A minibinder against a helical patch of shikimate kinase

A tyrosine, offering both an aromatic face and a hydroxyl group, was the landmark of this site on shikimate kinase from Alphaproteobacteria. A second tyrosine, some aliphatic side chains and a few charged groups lay nearby.

Target sequence: MNFILRTPIVLVGMMGSGKTTLGSRLAASLNAPFYDTDKEIEKIACCSISDIFYYAGEEYFRKVEKQVIDALLTDSIPKVIASGGGSFIHPEVRKVIKDKALSIWIKASAHVLLERVSRRSDRPLLETGDKRTIIEALTSQRYPIYSEADIIVTSDNHTHIETVKHIITAIQKYNEEDANR

Starting minibinder, 69 residues: PSPEEQKQLDELTYAMLILEMVRYHVALRRERERGGSGGEIARLERLVREYERMIRELEAEMERRRAAQ

In silico complex, binder last:
């Protein structure tokens, strides 16, 4: 590894894209701290994300999420942050990330996302057709917005190790292009 | 305090009140699920209502400040 991380990194993308696992491995490779925004929110709230949504609603959750991300980014110290799937979608959260961090979209196809979500469910009798329709609708709605990230890395058909190497290479290339200006 | 400082204070206070309300809702749900005492359930119900009132009062205050600008 021949570069030093100079800015915070925020991984964005759909649930099931592997952001937490990839973020943790990336942070280890870069010798930087790792944070998962959902876990940070749960630490502060002393309750689950699901309970916050249920009792306080999505609008409130997004305000808390923005505050947590902003707090993590305020000192500008290099770190890797895995953000929730809906974070970059909200304009206020997206602005904070774009202003203060290098955003990396971990892109996976709808098919791969469906496969990963189906494997991780503890509800084996979920209707596949309904999940596919939901995932396809979400990707169609969200992918144009995720494309505003600084870097795009595809995770399809790659191991986590391979994907981390691709992320590191993409960061190096991004930094080289910025330095040559 | 400046209007921007007051807005930040309001937002922080609001977030804290909402989180406390959520914590009491969770505690109430858990107490009901384990068959807890009626006294503890009633106490938690009162706390939830109290925090909900404080949240409504703060929302009204924040609206008054916004309208005055």
């Amino acid at each position: 590894m021949n570069f030093i991380l100079r800015t915070p990194i925020v991984l964005v993308g759909m649930m099931g894209s592997g952001k937490t696992t990839l973020g943790s491995r990336l942070a280890a490779s870069l010798n930087a701290p790792f944070y998962d925004t959902d876990k940070e929110i749960e630490k502060i709230a002393c309750c689950s994300i699901s309970d916050i949504f249920y009792y306080a609603g999505e609008e409130y959750f997004r305000k808390v999420e923005k505050q947590v991300i902003d707090a993590l980014l305020t000192d500008s110290i290099p770190k890797v942050i895995a953000s929730g799937g809906g974070s970059f979608i909200h304009p206020e959260v997206r602005k904070v990330i774009k202003d203060k961090a290098l955003s990396i979209w971990i892109k996976a196809s709808a098919h791969v996302l469906l496969e990963r979500v189906s494997r991780r469910s503890d509800r084996p009798l979920l209707e596949t057709g309904d999940k596919r329709t939901i995932i396809e609708a979400l990707t169609s709605q969200r992918y144009p917005i995720y494309s505003e990230a600084d870097i795009i890395v595809t995770s399809d058909n790659h191991t986590h190790i391979e994907t981390v190497k691709h992320i590191i290479t993409a960061i190096q290339k991004y930094n080289e292009e910025d330095a040559n200006r | 305090p400046s209007p921007e400082e007051q807005k930040q204070l309001d937002e922080l206070t609001y977030a804290m009140l909402i989180l406390e309300m959520v914590r009491y809702h969770v505690a109430l749900r858990r107490e009901r699920e384990r068959g807890g005492s009626g006294g503890e359930i009633a106490r938690l119900e009162r706390l939830v209502r109290e925090y909900e009132r404080m949240i409504r009062e703060l929302e009204a205050e924040m609206e008054r400040r916004r309208a005055a600008q």

All structures and binding effects described here were predicted by computation, and none was measured.

The starting binder laid its first helix across the site. Its Ala15 backbone hydrogen-bonded to that landmark, target Tyr60, while its Ile18 and Leu19 rested against the same residue, with Leu19 also reaching target Ala45. Further along, binder Val22, His25 and Val26 gathered around target Tyr55. Binder Arg23 hydrogen-bonded to the backbone of target Ile44 and Ala45, and binder Arg29 formed a salt bridge with target Asp51. Each mutant was made from the best design so far, the incumbent, and judged against it.

Mutant 1. The predicted binding call for R65L was essentially no change. This position on the binder's second helix had no lasting contact with the target as either arginine or leucine, so the new hydrophobic side chain presumably had nothing to gain. The starting design remained the incumbent.

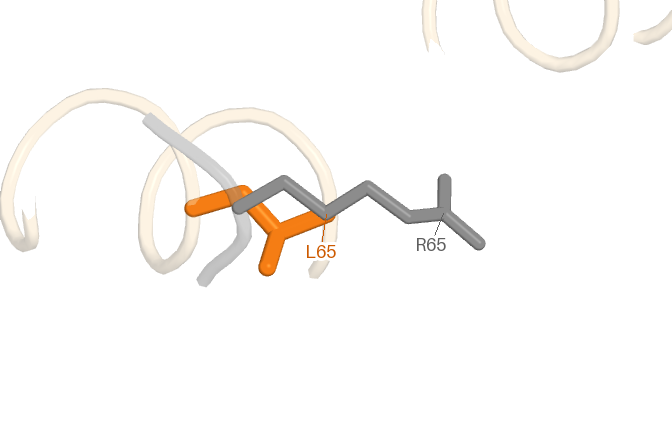
R65L, with the old side chain gray and the new one orange; target residues, blue in the close-ups, are too distant to appear here. Only one of the repeated predictions is pictured each time, with dashes for its possible hydrogen bonds; the text counts only contacts that most of the models share.

Mutant 2. For this binder, E11Y, R23N and H25Y together were predicted to hinder binding. On the first helix, Glu11 had only grazed target Gln67, but Arg23 had bonded to the target backbone and His25 had leaned on target Tyr55. Asparagine may have been too short to stand in for arginine. However, the mutant could not be placed reliably on the target, and no single replacement could be blamed. All three were dropped.

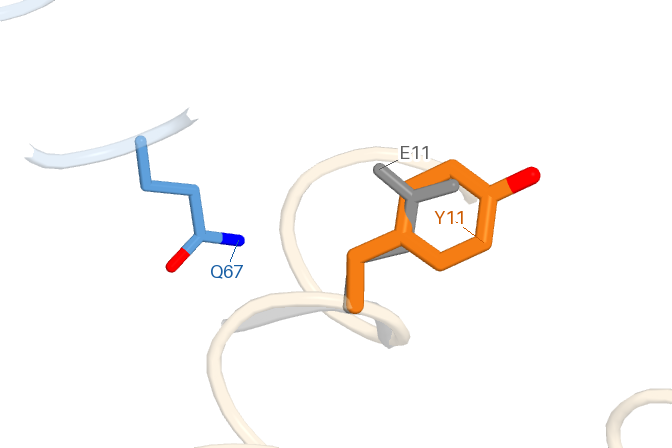
E11Y beside target Gln67, with the mutant laid onto the earlier design's pose.

Mutant 3. If R29L were made, the prediction ran, binding would probably be compromised. Binder Arg29 had paired with the carboxylate of target Asp51, to which leucine could offer neither charge nor hydrogen bonds. No dependable binding geometry emerged, suggesting that the salt bridge helped locate this end of the helix. Arginine was retained.

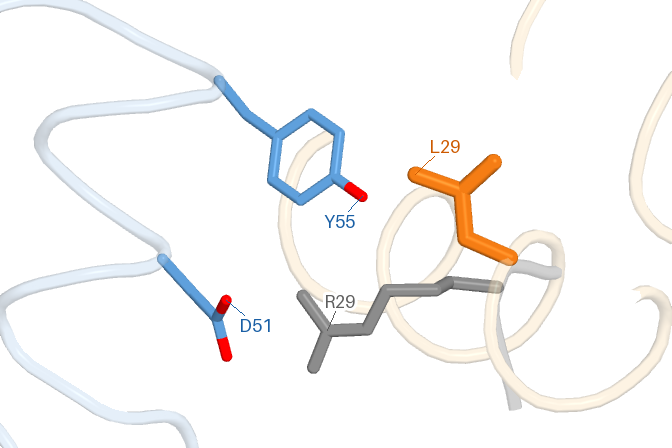
R29L laid onto the earlier design's pose, with target Asp51 and Tyr55.

Mutant 4. Looking at V22F, H25F and R29N, the computed binding verdict was unfavorable. Binder Val22 had nestled against target Ile52 and Tyr55, with binder His25 on the same tyrosine. Two phenyl rings might have crowded that spot, while asparagine at position 29 gave up the charge facing target Asp51. The mutant's placement was too uncertain to separate these possibilities, and the incumbent stood.

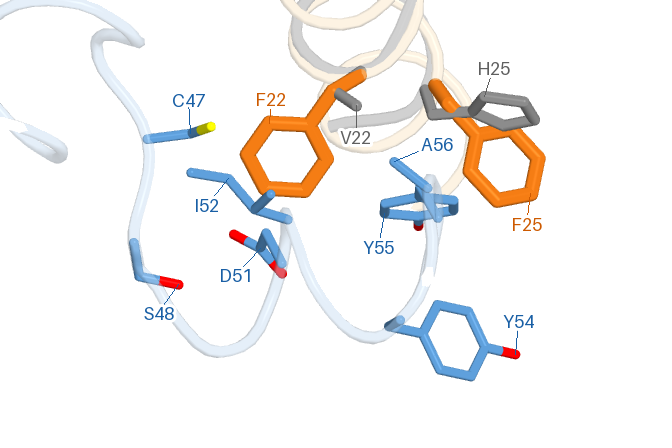
V22F and H25F laid onto the earlier design's pose, near target Asp51, Ile52, Tyr55 and Ala56.

Mutant 5. With R23E applied to the binder, binding was expected to go down. Arginine can donate hydrogen bonds to backbone carbonyls, the likely basis of its hold on target Ile44 and Ala45 at the end of a helix. Glutamate cannot, and its negative charge would probably suit those oxygens poorly. No convincing complex was obtained, and Arg23 stayed.

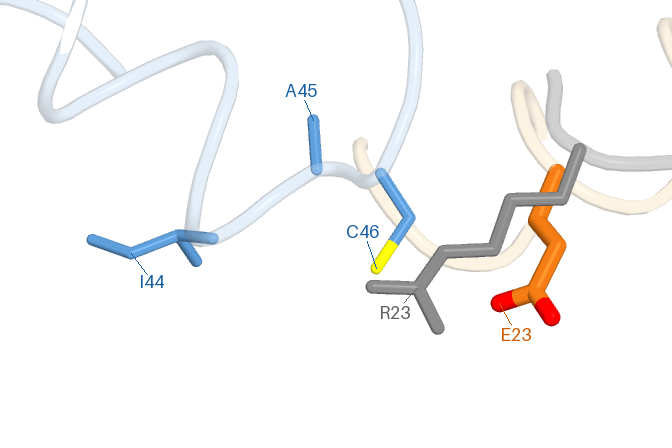
R23E with target Ile44, Ala45 and Cys46.

Mutant 6. Modelled binding after R30D was better than that of the incumbent. Neither arginine nor aspartate at this first-helix position touched the target consistently, so direct contacts did not explain the result. Less positive charge on an arginine-rich stretch of helix may have helped indirectly. R30D was carried forward.

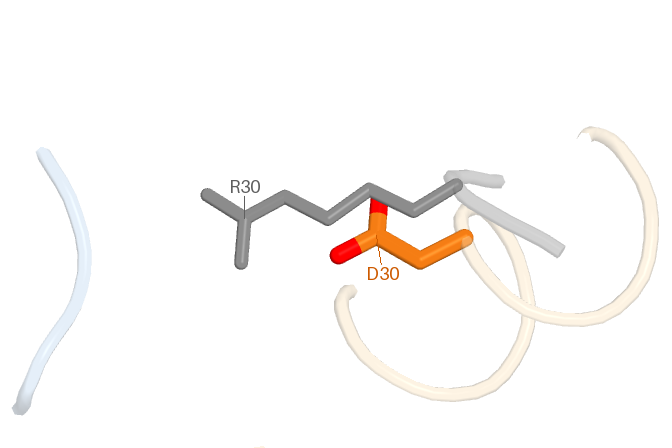
R30D, with no target residue near enough to be drawn.

Mutant 7. The predicted binding call for E11Q was a large gain. In the new incumbent, binder Glu11 had formed a salt bridge with target Lys66 and a hydrogen bond to target Gln67. Glutamine made do with a hydrogen bond to Lys66, while Ile55 on the binder's second helix came to rest against target Tyr60. A neutral amide costs less to withdraw from water than a carboxylate, which perhaps let the binder seat better despite losing the ion pair. Gln11 joined Asp30 in the incumbent.

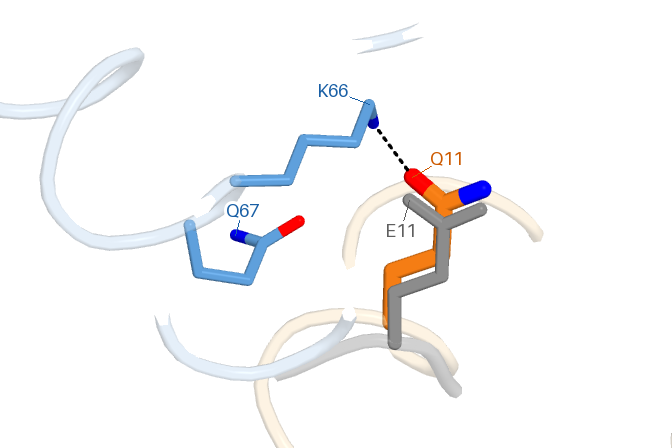
E11Q with target Lys66 and Gln67.

Mutant 8. For this binder, L12I, M21F and R29K were predicted to hinder binding severely. Along the first helix, Leu12 had brushed target Gln67, Met21 had lain against target Ala56, and Arg29 had paired with target Asp51. The mutant had no well-defined position on the target. A rigid ring may have fitted less well than flexible methionine, and lysine kept the charge without arginine's forked hydrogen-bonding group, but neither effect was isolated. None was kept.

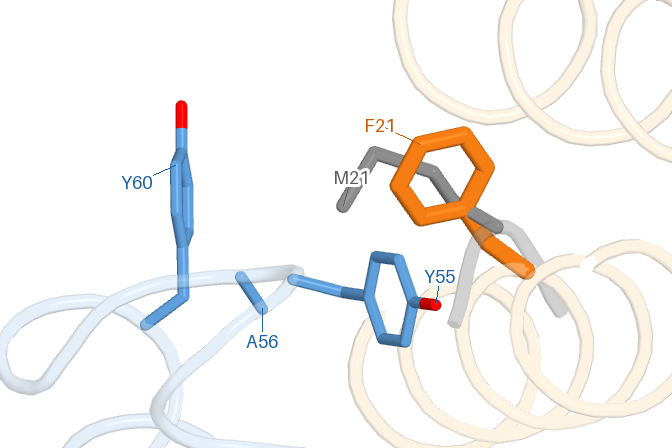
M21F with target Tyr55, Ala56 and Tyr60.

Mutant 9. If Y14F, I18L and H25M were made, binding would probably be badly compromised, according to the prediction. Binder Tyr14 and Ile18 had both pressed against target Tyr60 and Lys63, with Ile18 also meeting target Val64, while binder His25 had contacted target Tyr55. The replacements removed a hydroxyl, moved a branch and exchanged a ring for a flexible chain. Shape may have mattered more than hydrophobicity alone, though there was no trustworthy complex to inspect. The incumbent was unchanged.

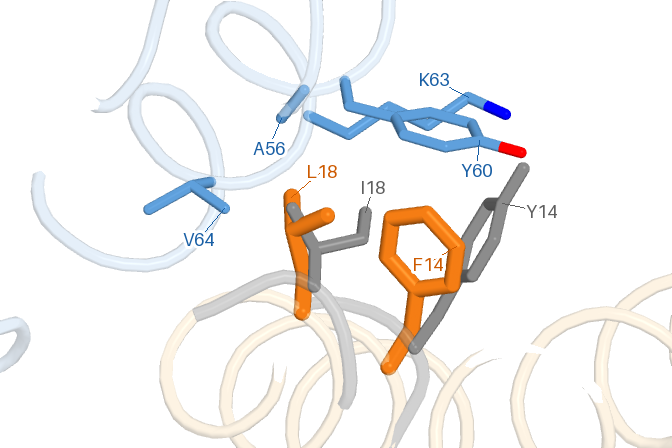
I18L and Y14F with target Ala56, Tyr60, Lys63 and Val64.

Mutant 10. Looking at Q8R, the computed verdict on binding was strongly unfavorable. Position 8, early in the binder's first helix, made no persistent target contact before or after, so the contacts left this unexplained. Longer-range repulsion from target Lys63 and Lys66 was one possibility. Gln8 was retained.

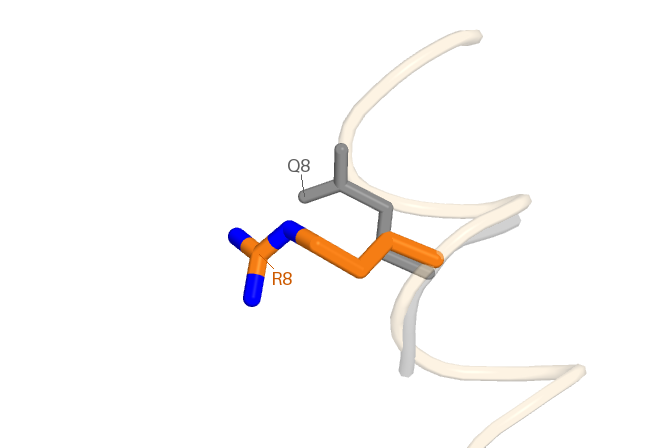
Q8R, with no target residue within drawing distance.

Mutant 11. With Y14L, L19I and R53Q applied, binding was expected to go up. Binder Leu14 kept the tyrosine's contact with target Lys63 but let go of target Tyr60, against which Glu59 of the binder's second helix now settled. Binder Ile19 met target Ala45 and Val64 just as leucine had, and position 53 on the second helix stayed out of steady contact. The smaller residue at 14 may have made room for that helix, although the credit belonged to the set. All three entered the incumbent.

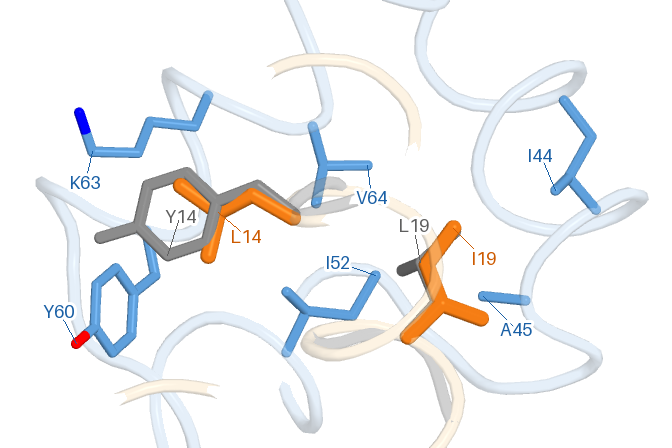
L19I and Y14L with target Ile44, Ala45, Ile52, Tyr60, Lys63 and Val64.

Mutant 12. Modelled binding after I55Y was far worse than that of the incumbent. The new tyrosine on the binder's second helix still lay against target Tyr60, as isoleucine had, so a lost contact was not the explanation. The larger, more polar ring may have fitted awkwardly between the binder's helices and the target. Ile55 stayed.

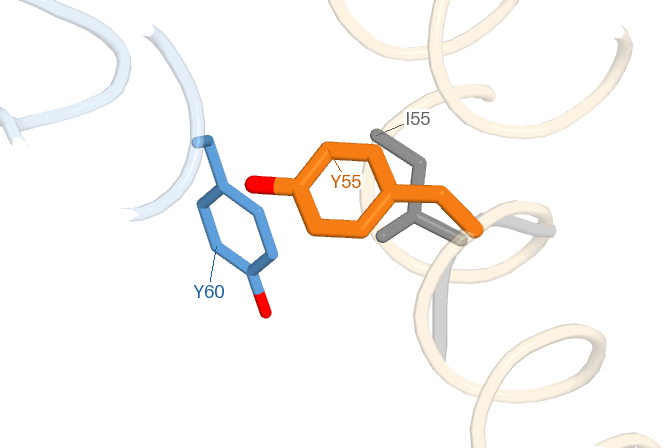
Binder replacement I55Y beside target Tyr60.

Mutant 13. The predicted binding call for L14G was a loss. Binder Leu14 had leaned on target Lys63, whose long methylene chain can serve as a hydrophobic surface, and glycine made no lasting contact. Lost packing and glycine's tendency to loosen a helix could both have contributed. Leucine was kept.

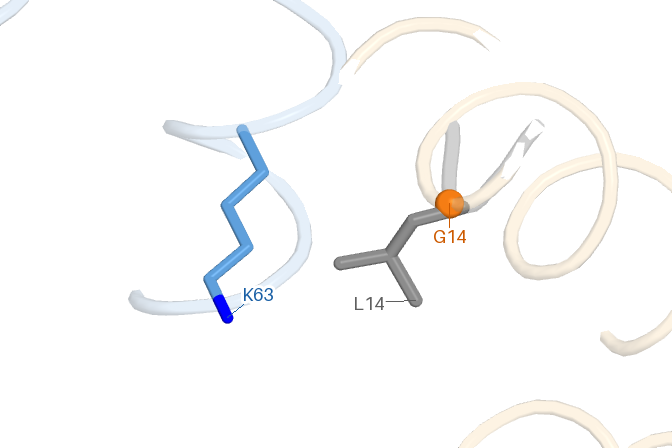
L14G beside target Lys63.

Mutant 14. For this binder, A60E was predicted to be roughly binding-neutral. Neither side chain at this second-helix position engaged the target, even though the neighboring binder Glu59 did. The added carboxylate presumably faced solvent, and the replacement was not adopted.

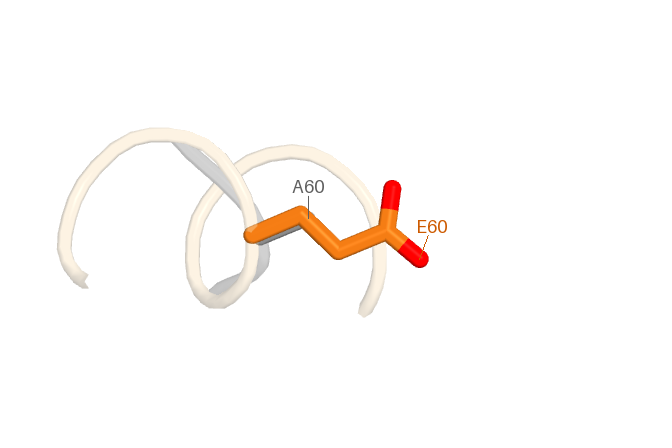
Binder replacement A60E, with no target residue close enough to show.

Mutant 15. If V22G were made, predicted binding would be severely compromised. Binder Val22 had fitted against target Asp51, Ile52 and Tyr55, and without its side chain the binder found no reliable seat. Glycine probably left a hollow in the middle of the interface while also weakening the helix. Valine remained.

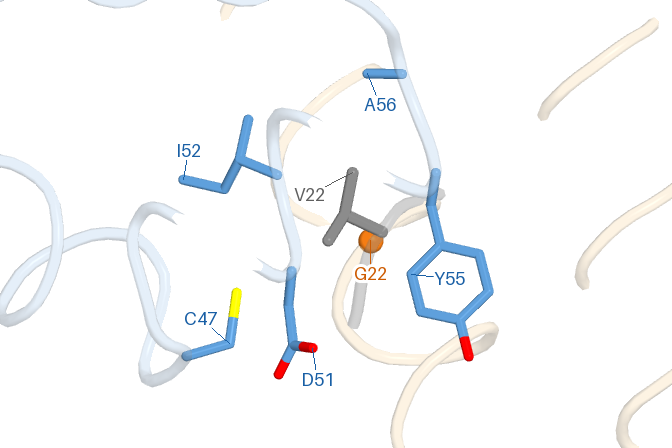
V22G laid onto the earlier design's pose, with target Cys47, Asp51, Ile52, Tyr55 and Ala56.

Mutant 16. Looking at L12V, the computed binding verdict was about neutral. Leucine and valine alike only skimmed target Gln67 from the binder's first helix, so there was apparently little packing to lose by shortening the side chain. The incumbent kept Leu12.

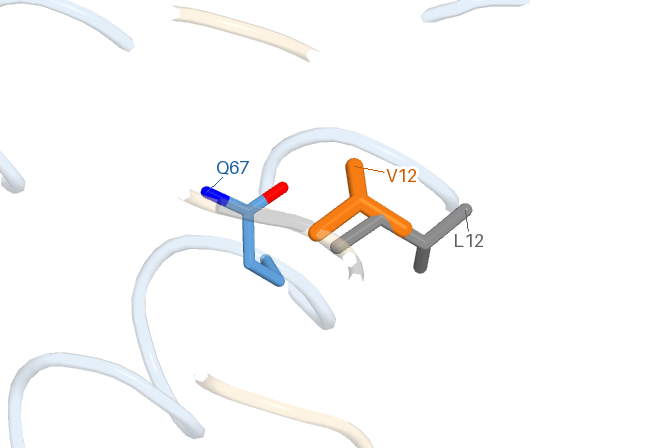
L12V beside target Gln67.

Mutant 17. With L12I, L14F and I18R applied, binding was expected to go down sharply. Binder Leu12 had been marginal, Leu14 had rested on target Lys63, and Ile18 had sat among target Tyr60, Lys63 and Val64. An arginine in that largely nonpolar spot, beside a lysine, was a plausible cause. It was not tested alone, however, and the mutant's position on the target was unresolved. The set was discarded.

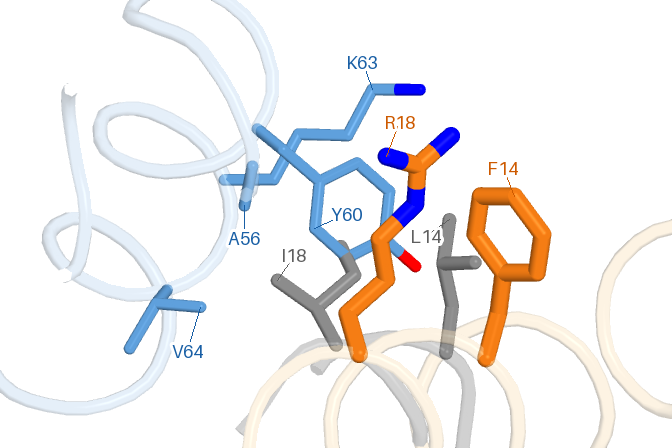
I18R and L14F with target Ala56, Tyr60, Lys63 and Val64.

The best design overall was mutant 11, carrying E11Q, Y14L, L19I, R30D and R53Q. It was predicted to bind far better than the start, and its interface was modelled with confidence.

Final sequence: PSPEEQKQLDQLTLAMLIIEMVRYHVALRDERERGGSGGEIARLERLVREYEQMIRELEAEMERRRAAQ

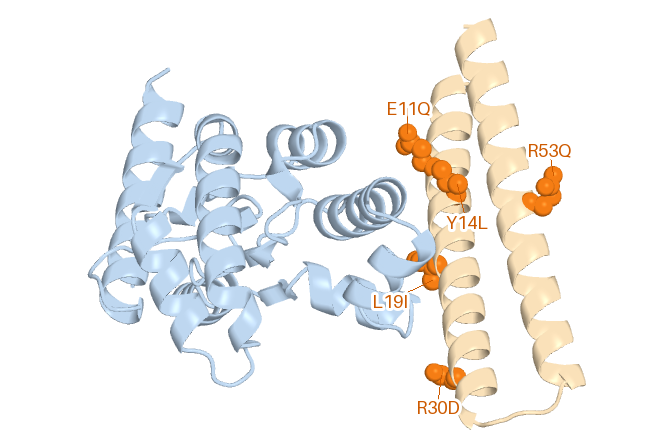
The final complex, with the target pale blue, the binder pale orange and the side chains that differ from the start as orange spheres.

The predictions favored a binder helix with an aliphatic center: Ile18 against target Tyr60, Lys63 and Val64, Ile19 against target Ala45 and Val64, and Val22 against target Asp51, Ile52 and Tyr55. Around these, binder Leu14 covered target Lys63, the small Ala15 met target Val64 and Gln67, Met21 reached target Ala56, and His25 and Val26 flanked target Tyr55. The second helix closed on target Tyr60 through Ile55 and a hydrogen-bonding Glu59.

At the polar edges, the favored binder residues were neutral glutamine at 11 facing target Lys66, arginine at 29 facing target Asp51, and arginine at 23, although in the final model this last one simply lay against target Ala45. Away from direct contact, aspartate was preferred to arginine at 30, and glutamine to arginine at 8. The predictions argued against glycine at binder positions 14 and 22, glutamate at 23, leucine at 29 and tyrosine at 55. Phenylalanine at 21 or 22 and replacements at 18 or 25 fared poorly only in combinations, so the case against each was less certain.